The target is the bacterial chemotaxis protein CheW: MGMKDIIMFEIDEERYGFPIDFVREVVEVPKIMPVPETPDFLLGIINLRGEILAVIDTKMRLGLSKTQVDDMSKLIIVESDEHKAGFLVRKLPSVIHIDEEKIVDENFSLSPKVDAKYIAGVVEEEFLVILRPEKLLSVNVD

The starting nanobody, numbered sequentially along its chain: DVQLQASGGGSVQAGGSLRLSCVASQNIIETASLGWYRQVPGSQRERVALIWRRLTKYAGSVEGRFTISRDNAKNSIYLQMNNLKPEDSAVYYCRASDSGDYWGQGTQVTVSS

Predicted complex (target, then binder):
């Protein structure tokens, strides 16, 4: 089997990641322009080299508490199908190379705080929860 | 490149204790996912204990008897092994993982009846 590359970051001393296939780049956070009447996890929009992108508070999108934007913040630019947005994380994320055979896609309790619908799999040896970016990019109303 | 140097193995009577140490050549212990594994000849390498930040996990066969820990100032990982049994006899390997995956050379533990 092959190796899977994951962009890895931390939330509240827990490890999360996006499959690198969904990641276009990691950038410094530009000035965020607020947009009224949007979900709480949508911090606003940015202009990235002429492209207008939504900025998502990753922690809030996962159902956790609000992130404070600071000098350490970075944006992971994520794209799936027709949706593209920036996910706010704290500190520079890193790349980890994972043996696909070690990814377990059910019945693991590494992240009891995050809804299973957002979880693509877990890697016990890395304490890593692999997220489903396509589910996080969706702004579906209930 | 991170190098890991394992030590602390040896021979001990059943019911005894040993403490394994693993020293990293670089300061990665605080942020890396760390572990101890063991292997008996002819078998697959078995996960024994894992630690990342404040989170730990143990194999069922060692829970309550083994304790993984780390010392960031000394760039070291430890495995305290109490109430040792003959089935704990193996070569023990330390592991550190972040962007890369690094393994120690192993240290032999032999537990006699």
């Amino acid at each position: 089997m092959g190796m899977k590359d994951i962009i890895m970051f931390e939330i509240d001393e827990e490890r999360y990641g996006f499959p690198i296939d969904f990641v276009r780049e990691v950038v410094e956070v530009p000035k965020i322009m607020p947009v009224p009447e949007t979900p709480d996890f949508l911090l606003g929009i940015i202009n990235l080299r002429g492209e207008i992108l939504a900025v998502i508070d990753t922690k809030m999108r996962l159902g956790l508490s609000k992130t404070q934007v600071d000098d350490m913040s970075k944006l992971i630019i994520v794209e799936s199908d027709e949706h593209k947005a920036g996910f706010l994380v704290r500190k520079l994320p890193s790349v980890i190379h994972i043996d696909e055979e070690k990814i377990v896609d059910e019945n693991f309790s590494l992240s009891p705080k995050v809804d299973a619908k957002y979880i693509a799999g877990v890697v016990e040896e890395e304490f890593l929860v692999i997220l489903r970016p396509e589910k996080l990019l969706s702004v579906n109303v209930d | 490149d991170v190098q890991l140097q394992a030590s602390g193995g040896g021979s001990v009577q059943a019911g005894g204790s040993l403490r394994l140490s693993c020293v990293a050549s670089q300061n990665i212990i605080e942020t890396a996912s760390l572990g101890w594994y063991r292997q008996v000849p002819g078998s697959q390498r078995e996960r024994v204990a894992l630690i990342w930040r404040r989170l730990t996990k143990y194999a069922g066969s060692v829970e309550g008897r083994f304790t993984i820990s780390r010392d960031n100032a000394k760039n070291s990982i430890y495995l305290q092994m109490n109430n040792l049994k003959p089935e704990d006899s193996a070569v023990y390997y330390c592991r550190a993982s972040d962007s890369g995956d690094y393994w120690g050379q192993g240290t032999q533990v032999t537990v006699s009846s």

All structures here are computed rather than measured, as is every verdict on whether a mutation strengthens, weakens or maintains binding.

Changing R to Y at position 53, in the binder's CDR2, is expected to hurt. R53 forms a salt bridge with the target's E10 and rests against E13. The mutant cannot be placed reliably on CheW, so its contacts are unknown, but losing a positive charge beside these glutamates is a likely cause. The starting sequence remains the working design.

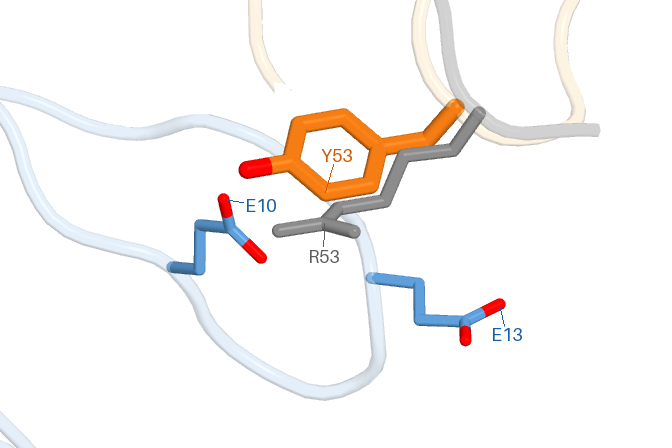
R to Y at position 53, overlaid on the earlier pose near E10 and E13, with the old side chain gray, the new one orange and target residues blue. These views use one predicted model apiece and draw its polar contacts as dashes; a bond that most other predictions lack is treated as absent in the text.

R to E at position 53 also gives a poorer predicted binder and is dropped. Again no dependable pose emerges. Glutamate cannot pair with the target's E10 and would probably repel it, so both substitutions suggest that this site wants a positive charge.

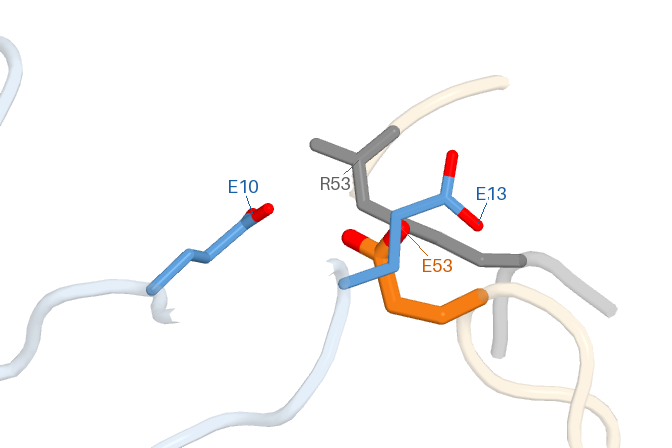
R to E at position 53, overlaid on the earlier pose near the target's E10 and E13.

The mutation of L to Y at position 50, in CDR2, is expected to hurt and is not kept. L50 lies against the target's E125 and F127, a natural place for a hydrophobic side chain. The mutant's placement is uncertain, though the larger, stiffer tyrosine may simply not fit.

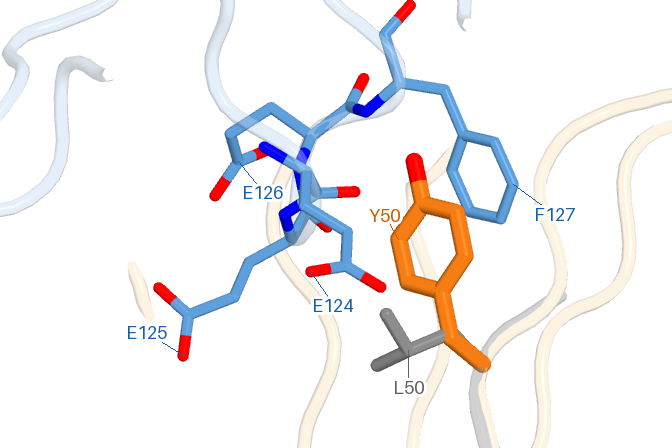
L to Y at position 50, overlaid on the earlier pose beside the target's E124, E125, E126 and F127.

With R to V at position 54, the nanobody is a poorer predicted binder, so arginine stays. R54, in CDR2, makes a salt bridge with E13 in a target loop. Valine is short and uncharged, which plausibly explains the result, although the mutant has no trustworthy pose to inspect.

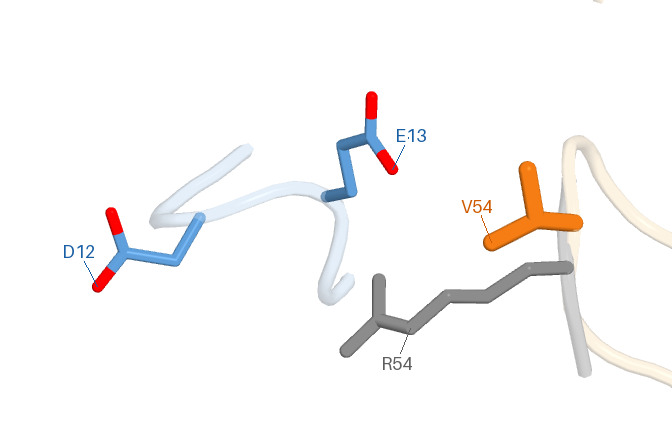
R to V at position 54, with the target's D12 and E13.

W to Y at position 52, in CDR2, is expected to help greatly. The tryptophan spreads over the target's E10, E13, E14, R15 and F127. Tyrosine keeps touching R15 and F127 and hydrogen bonds to E10, while the binder's S97 gains a backbone hydrogen bond to R15. The smaller ring may let the surfaces settle together, and this mutant alone cannot show whether the hydroxyl matters. It becomes the working design.

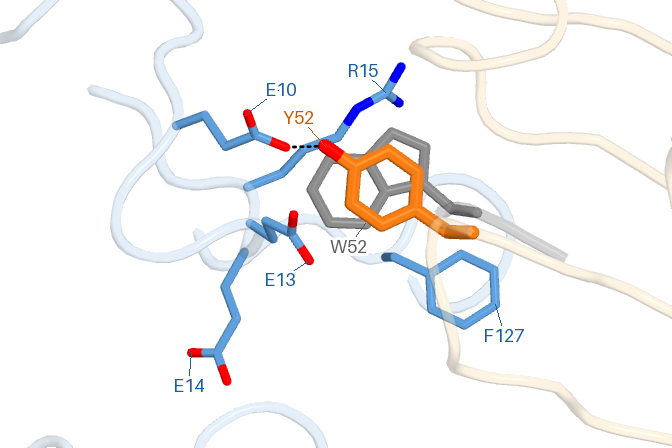
W to Y at position 52, among the target's E10, E13, E14, R15 and F127.

Replacing D with K at position 98, in CDR3, makes a far poorer predicted binder and is rejected. In the working design, D98 forms a salt bridge with the target's R15. The mutant yields no reliable pose, but lysine would presumably turn that attraction into repulsion. Even a largely acidic surface can have spots that disfavor positive charge.

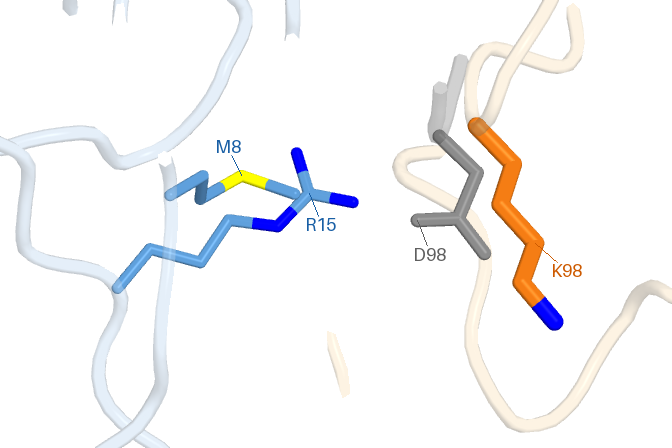
D to K at position 98, with the target's M8 and R15.

The mutant with S to A at position 33, in CDR1, is a better predicted binder and takes over as the working design. Serine hydrogen bonds to the backbone of the target's E125 and touches E126. Alanine keeps only the E126 contact, while the binder's R47 gains a salt bridge with E125. The hydroxyl's bond may not repay the cost of removing its surrounding water.

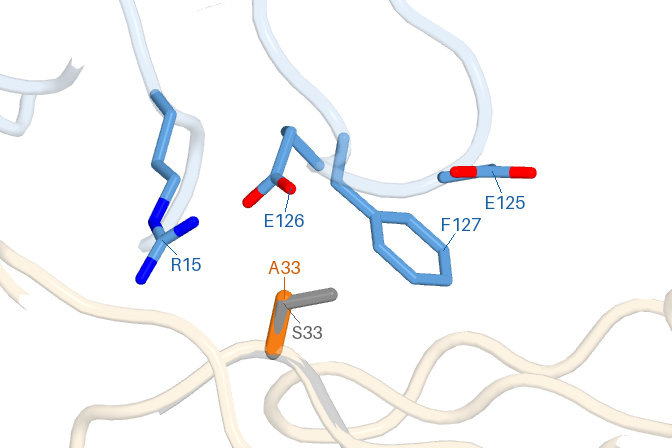
S to A at position 33, near the target's R15, E125, E126 and F127.

Going from A to V at position 33 is expected to hurt badly, so alanine is retained. Valine reaches the target's F127 as well as E126. However, the binder's T31 loses its backbone hydrogen bond to R15, and R47 loses its salt bridge with E124 and its close fit against E125. The branched side chain seems to wedge the surfaces apart.

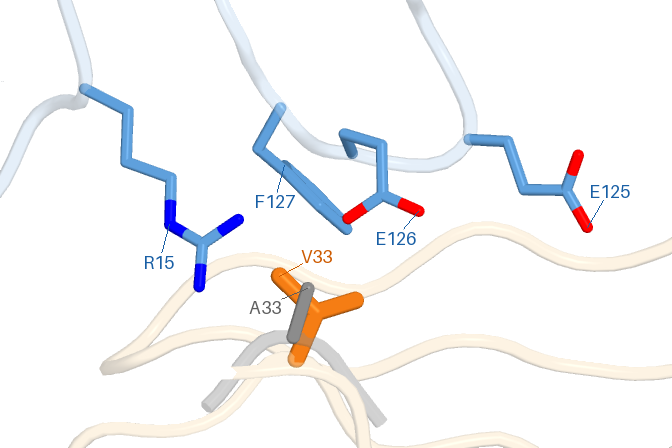
A to V at position 33, near the target's R15, E125, E126 and F127.

Y to L at position 52 produces a much poorer predicted binder and is discarded. Leucine still meets the target's R15 and F127 but makes no hydrogen bond to E10. The binder's Y37 also stops resting against E125, and K57 against F127. Hydrophobicity alone appears insufficient, and either the flat ring or its hydroxyl could be what is missing.

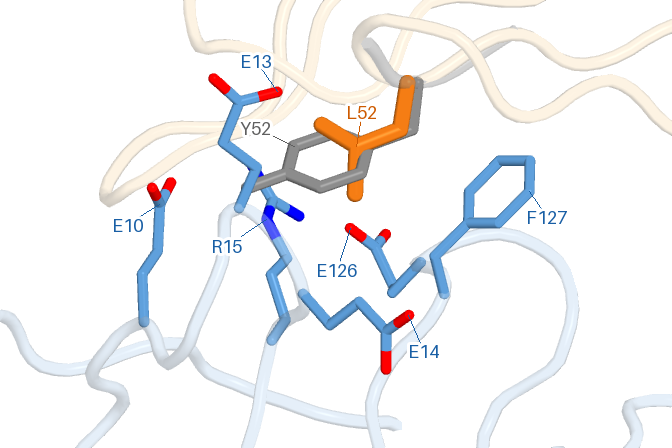
Y to L at position 52, among the target's E10, E13, E14, R15, E126 and F127.

Mutating T to E at position 31, in CDR1, is expected to hurt, and threonine stays. The backbone of T31 hydrogen bonds to the target's R15, whereas glutamate only grazes R15 and K91. Its charge finds no firm partner, and the lost backbone bond suggests that the loop shifts.

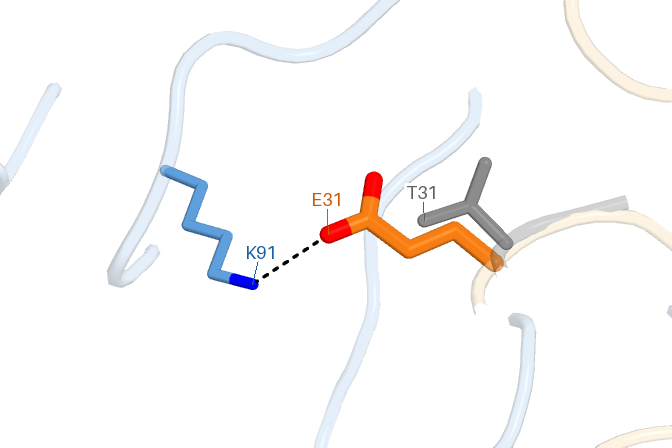
T to E at position 31, with the target's K91.

D to E at position 101, in CDR3, leaves predicted binding about the same and is not adopted. Neither residue makes lasting contact with CheW, which fits the neutral result. The binder's Y37 no longer lies against the target's E125, at no evident cost.

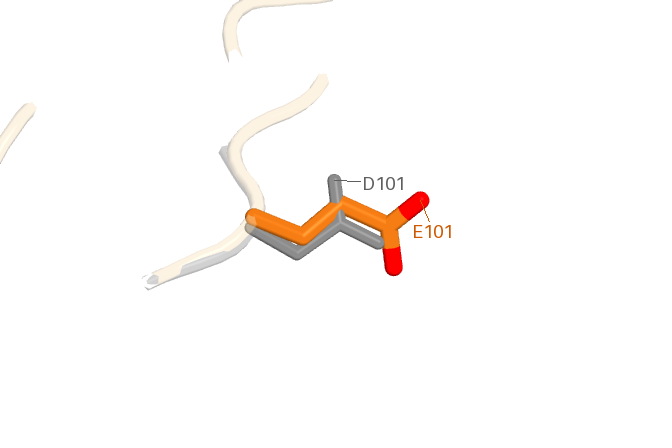
D to E at position 101, with no target residue close enough to be drawn.

A better predicted binder comes from L to N at position 55, in CDR2, and it becomes the working design. Leucine touches the target's F127. Asparagine preserves that contact and adds a hydrogen bond to the backbone of E13. Nearby, the binder's Y52 now rests against E13 and E14, and K57 hydrogen bonds to the backbone of E124. Tighter seating of CDR2 apparently outweighs the loss of Y37's packing and R47's salt bridge with E125.

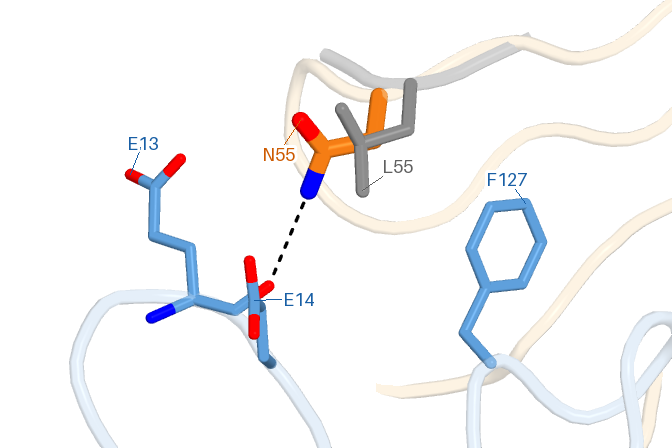
L to N at position 55, beside the target's E13, E14 and F127.

Reverting Y to W at position 52 is expected to hurt severely, so tyrosine is kept. Tryptophan covers the same target residues but lacks the hydrogen bond to E10, and the binder's K57 loses its bond to the E124 backbone. Y37 and R47 regain their lost interactions with E125 without rescuing the mutant. The double ring may be too bulky for CDR2 to sit well.

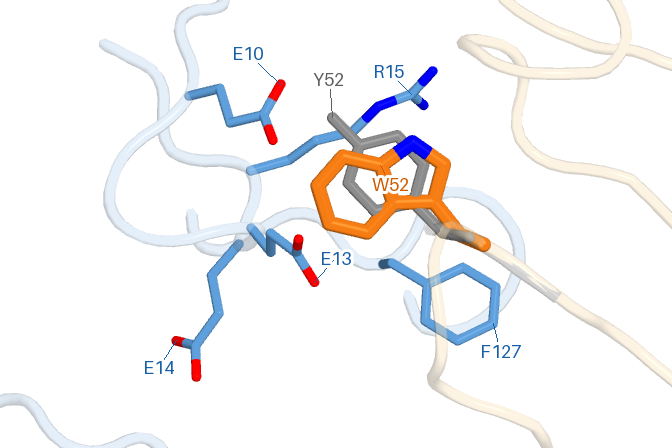
Y to W at position 52, among the target's E10, E13, E14, R15 and F127.

N to R at position 55 is expected to make little difference, and the working design keeps asparagine. Arginine still touches the target's F127, and trades the E13 backbone bond for a salt bridge with E14 and a hydrogen bond to the backbone of L110. The binder's K57 loses its bond to E124. These changes seem to balance, suggesting that the site accepts different polar side chains that can reach target backbone.

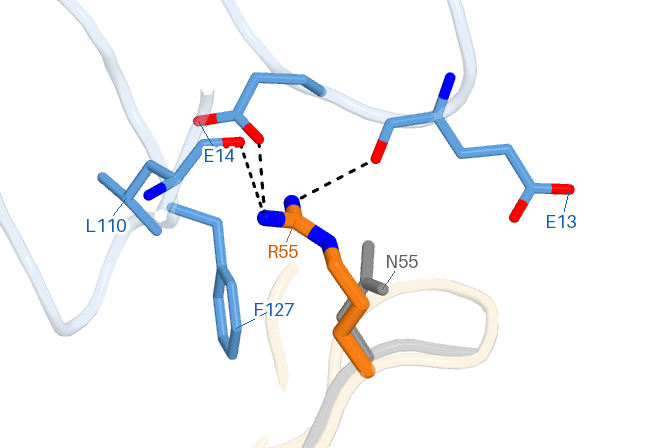
N to R at position 55, with the target's E13, E14, L110 and F127.

Swapping K for R at position 57, in CDR2, gives neither a better nor a poorer predicted binder, so lysine remains. Both residues hydrogen bond to the backbone of the target's E124 and lie along F127. Either long, positive side chain appears able to do this job.

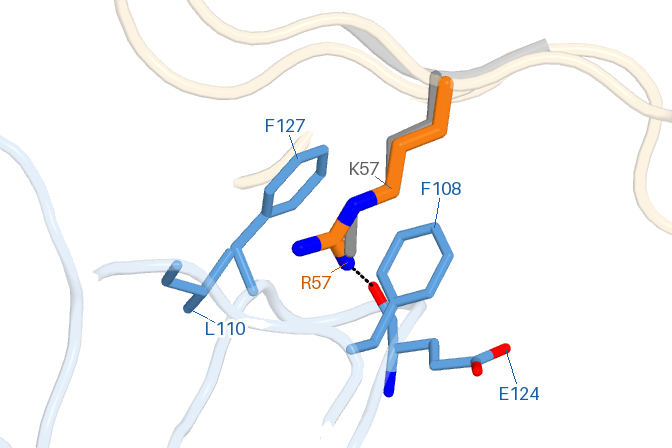
K to R at position 57, with the target's F108, L110, E124 and F127.

Y to F at position 52 leaves predicted binding essentially unchanged and is not carried forward. Phenylalanine cannot hydrogen bond to the target's E10, yet still contacts it along with E13, E14, R15 and F127. The hydroxyl therefore looks dispensable. Since tryptophan and leucine both fare much worse than tyrosine, the size and shape of a single aromatic ring probably matter most.

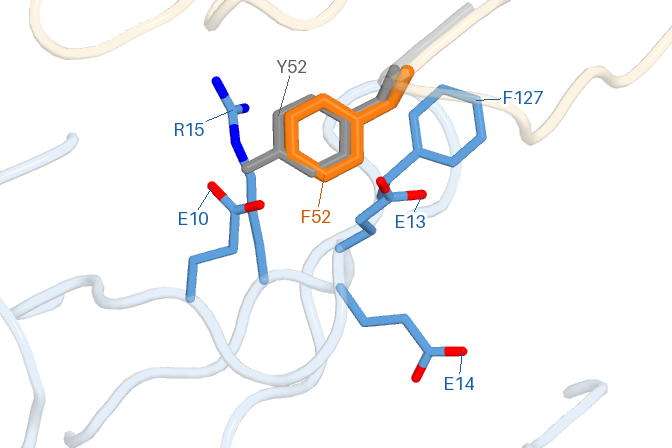
Y to F at position 52, among the target's E10, E13, E14, R15 and F127.

The best design overall combines S to A at position 33, W to Y at position 52 and L to N at position 55. It is a far better predicted binder than the starting nanobody, and its interface is modelled with confidence.

Its sequence is: DVQLQASGGGSVQAGGSLRLSCVASQNIIETAALGWYRQVPGSQRERVALIYRRNTKYAGSVEGRFTISRDNAKNSIYLQMNNLKPEDSAVYYCRASDSGDYWGQGTQVTVSS

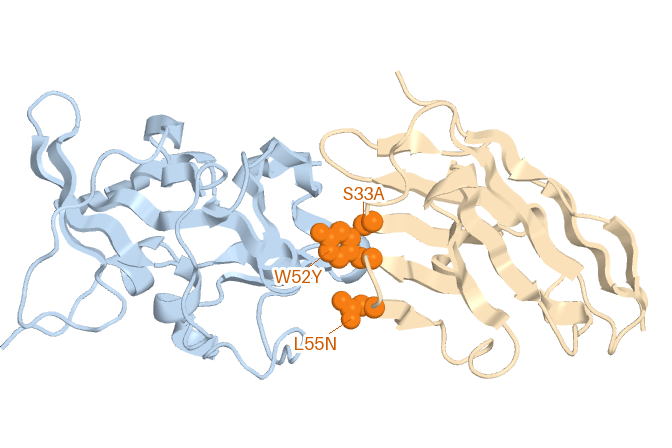
The final complex, with CheW pale blue, the nanobody pale orange and side chains that differ from the start as orange spheres.

Against this face of CheW, the predictions favor close shape matching around R15 and F127, bordered by charge pairing with glutamates. In the binder, position 52 does best with a single aromatic ring, Y or F, and position 33 with a small alanine. L50 suits the space by the target's E125 and F127. Position 55 favors a polar residue, N or R, and position 57 accepts K or R.

The binder's R53 and R54 are worth keeping opposite the target's E10 and E13, as are T31 and D98 near R15. Its Y37, R47, R95 and S97 engage the helical stretch from E124 to E126, although no mutant tests them directly. The predictions argue against extra bulk at positions 33 and 50, tryptophan or leucine at 52, glutamate at 31, removing the positive charge at 53 or 54, and reversing the charge at 98.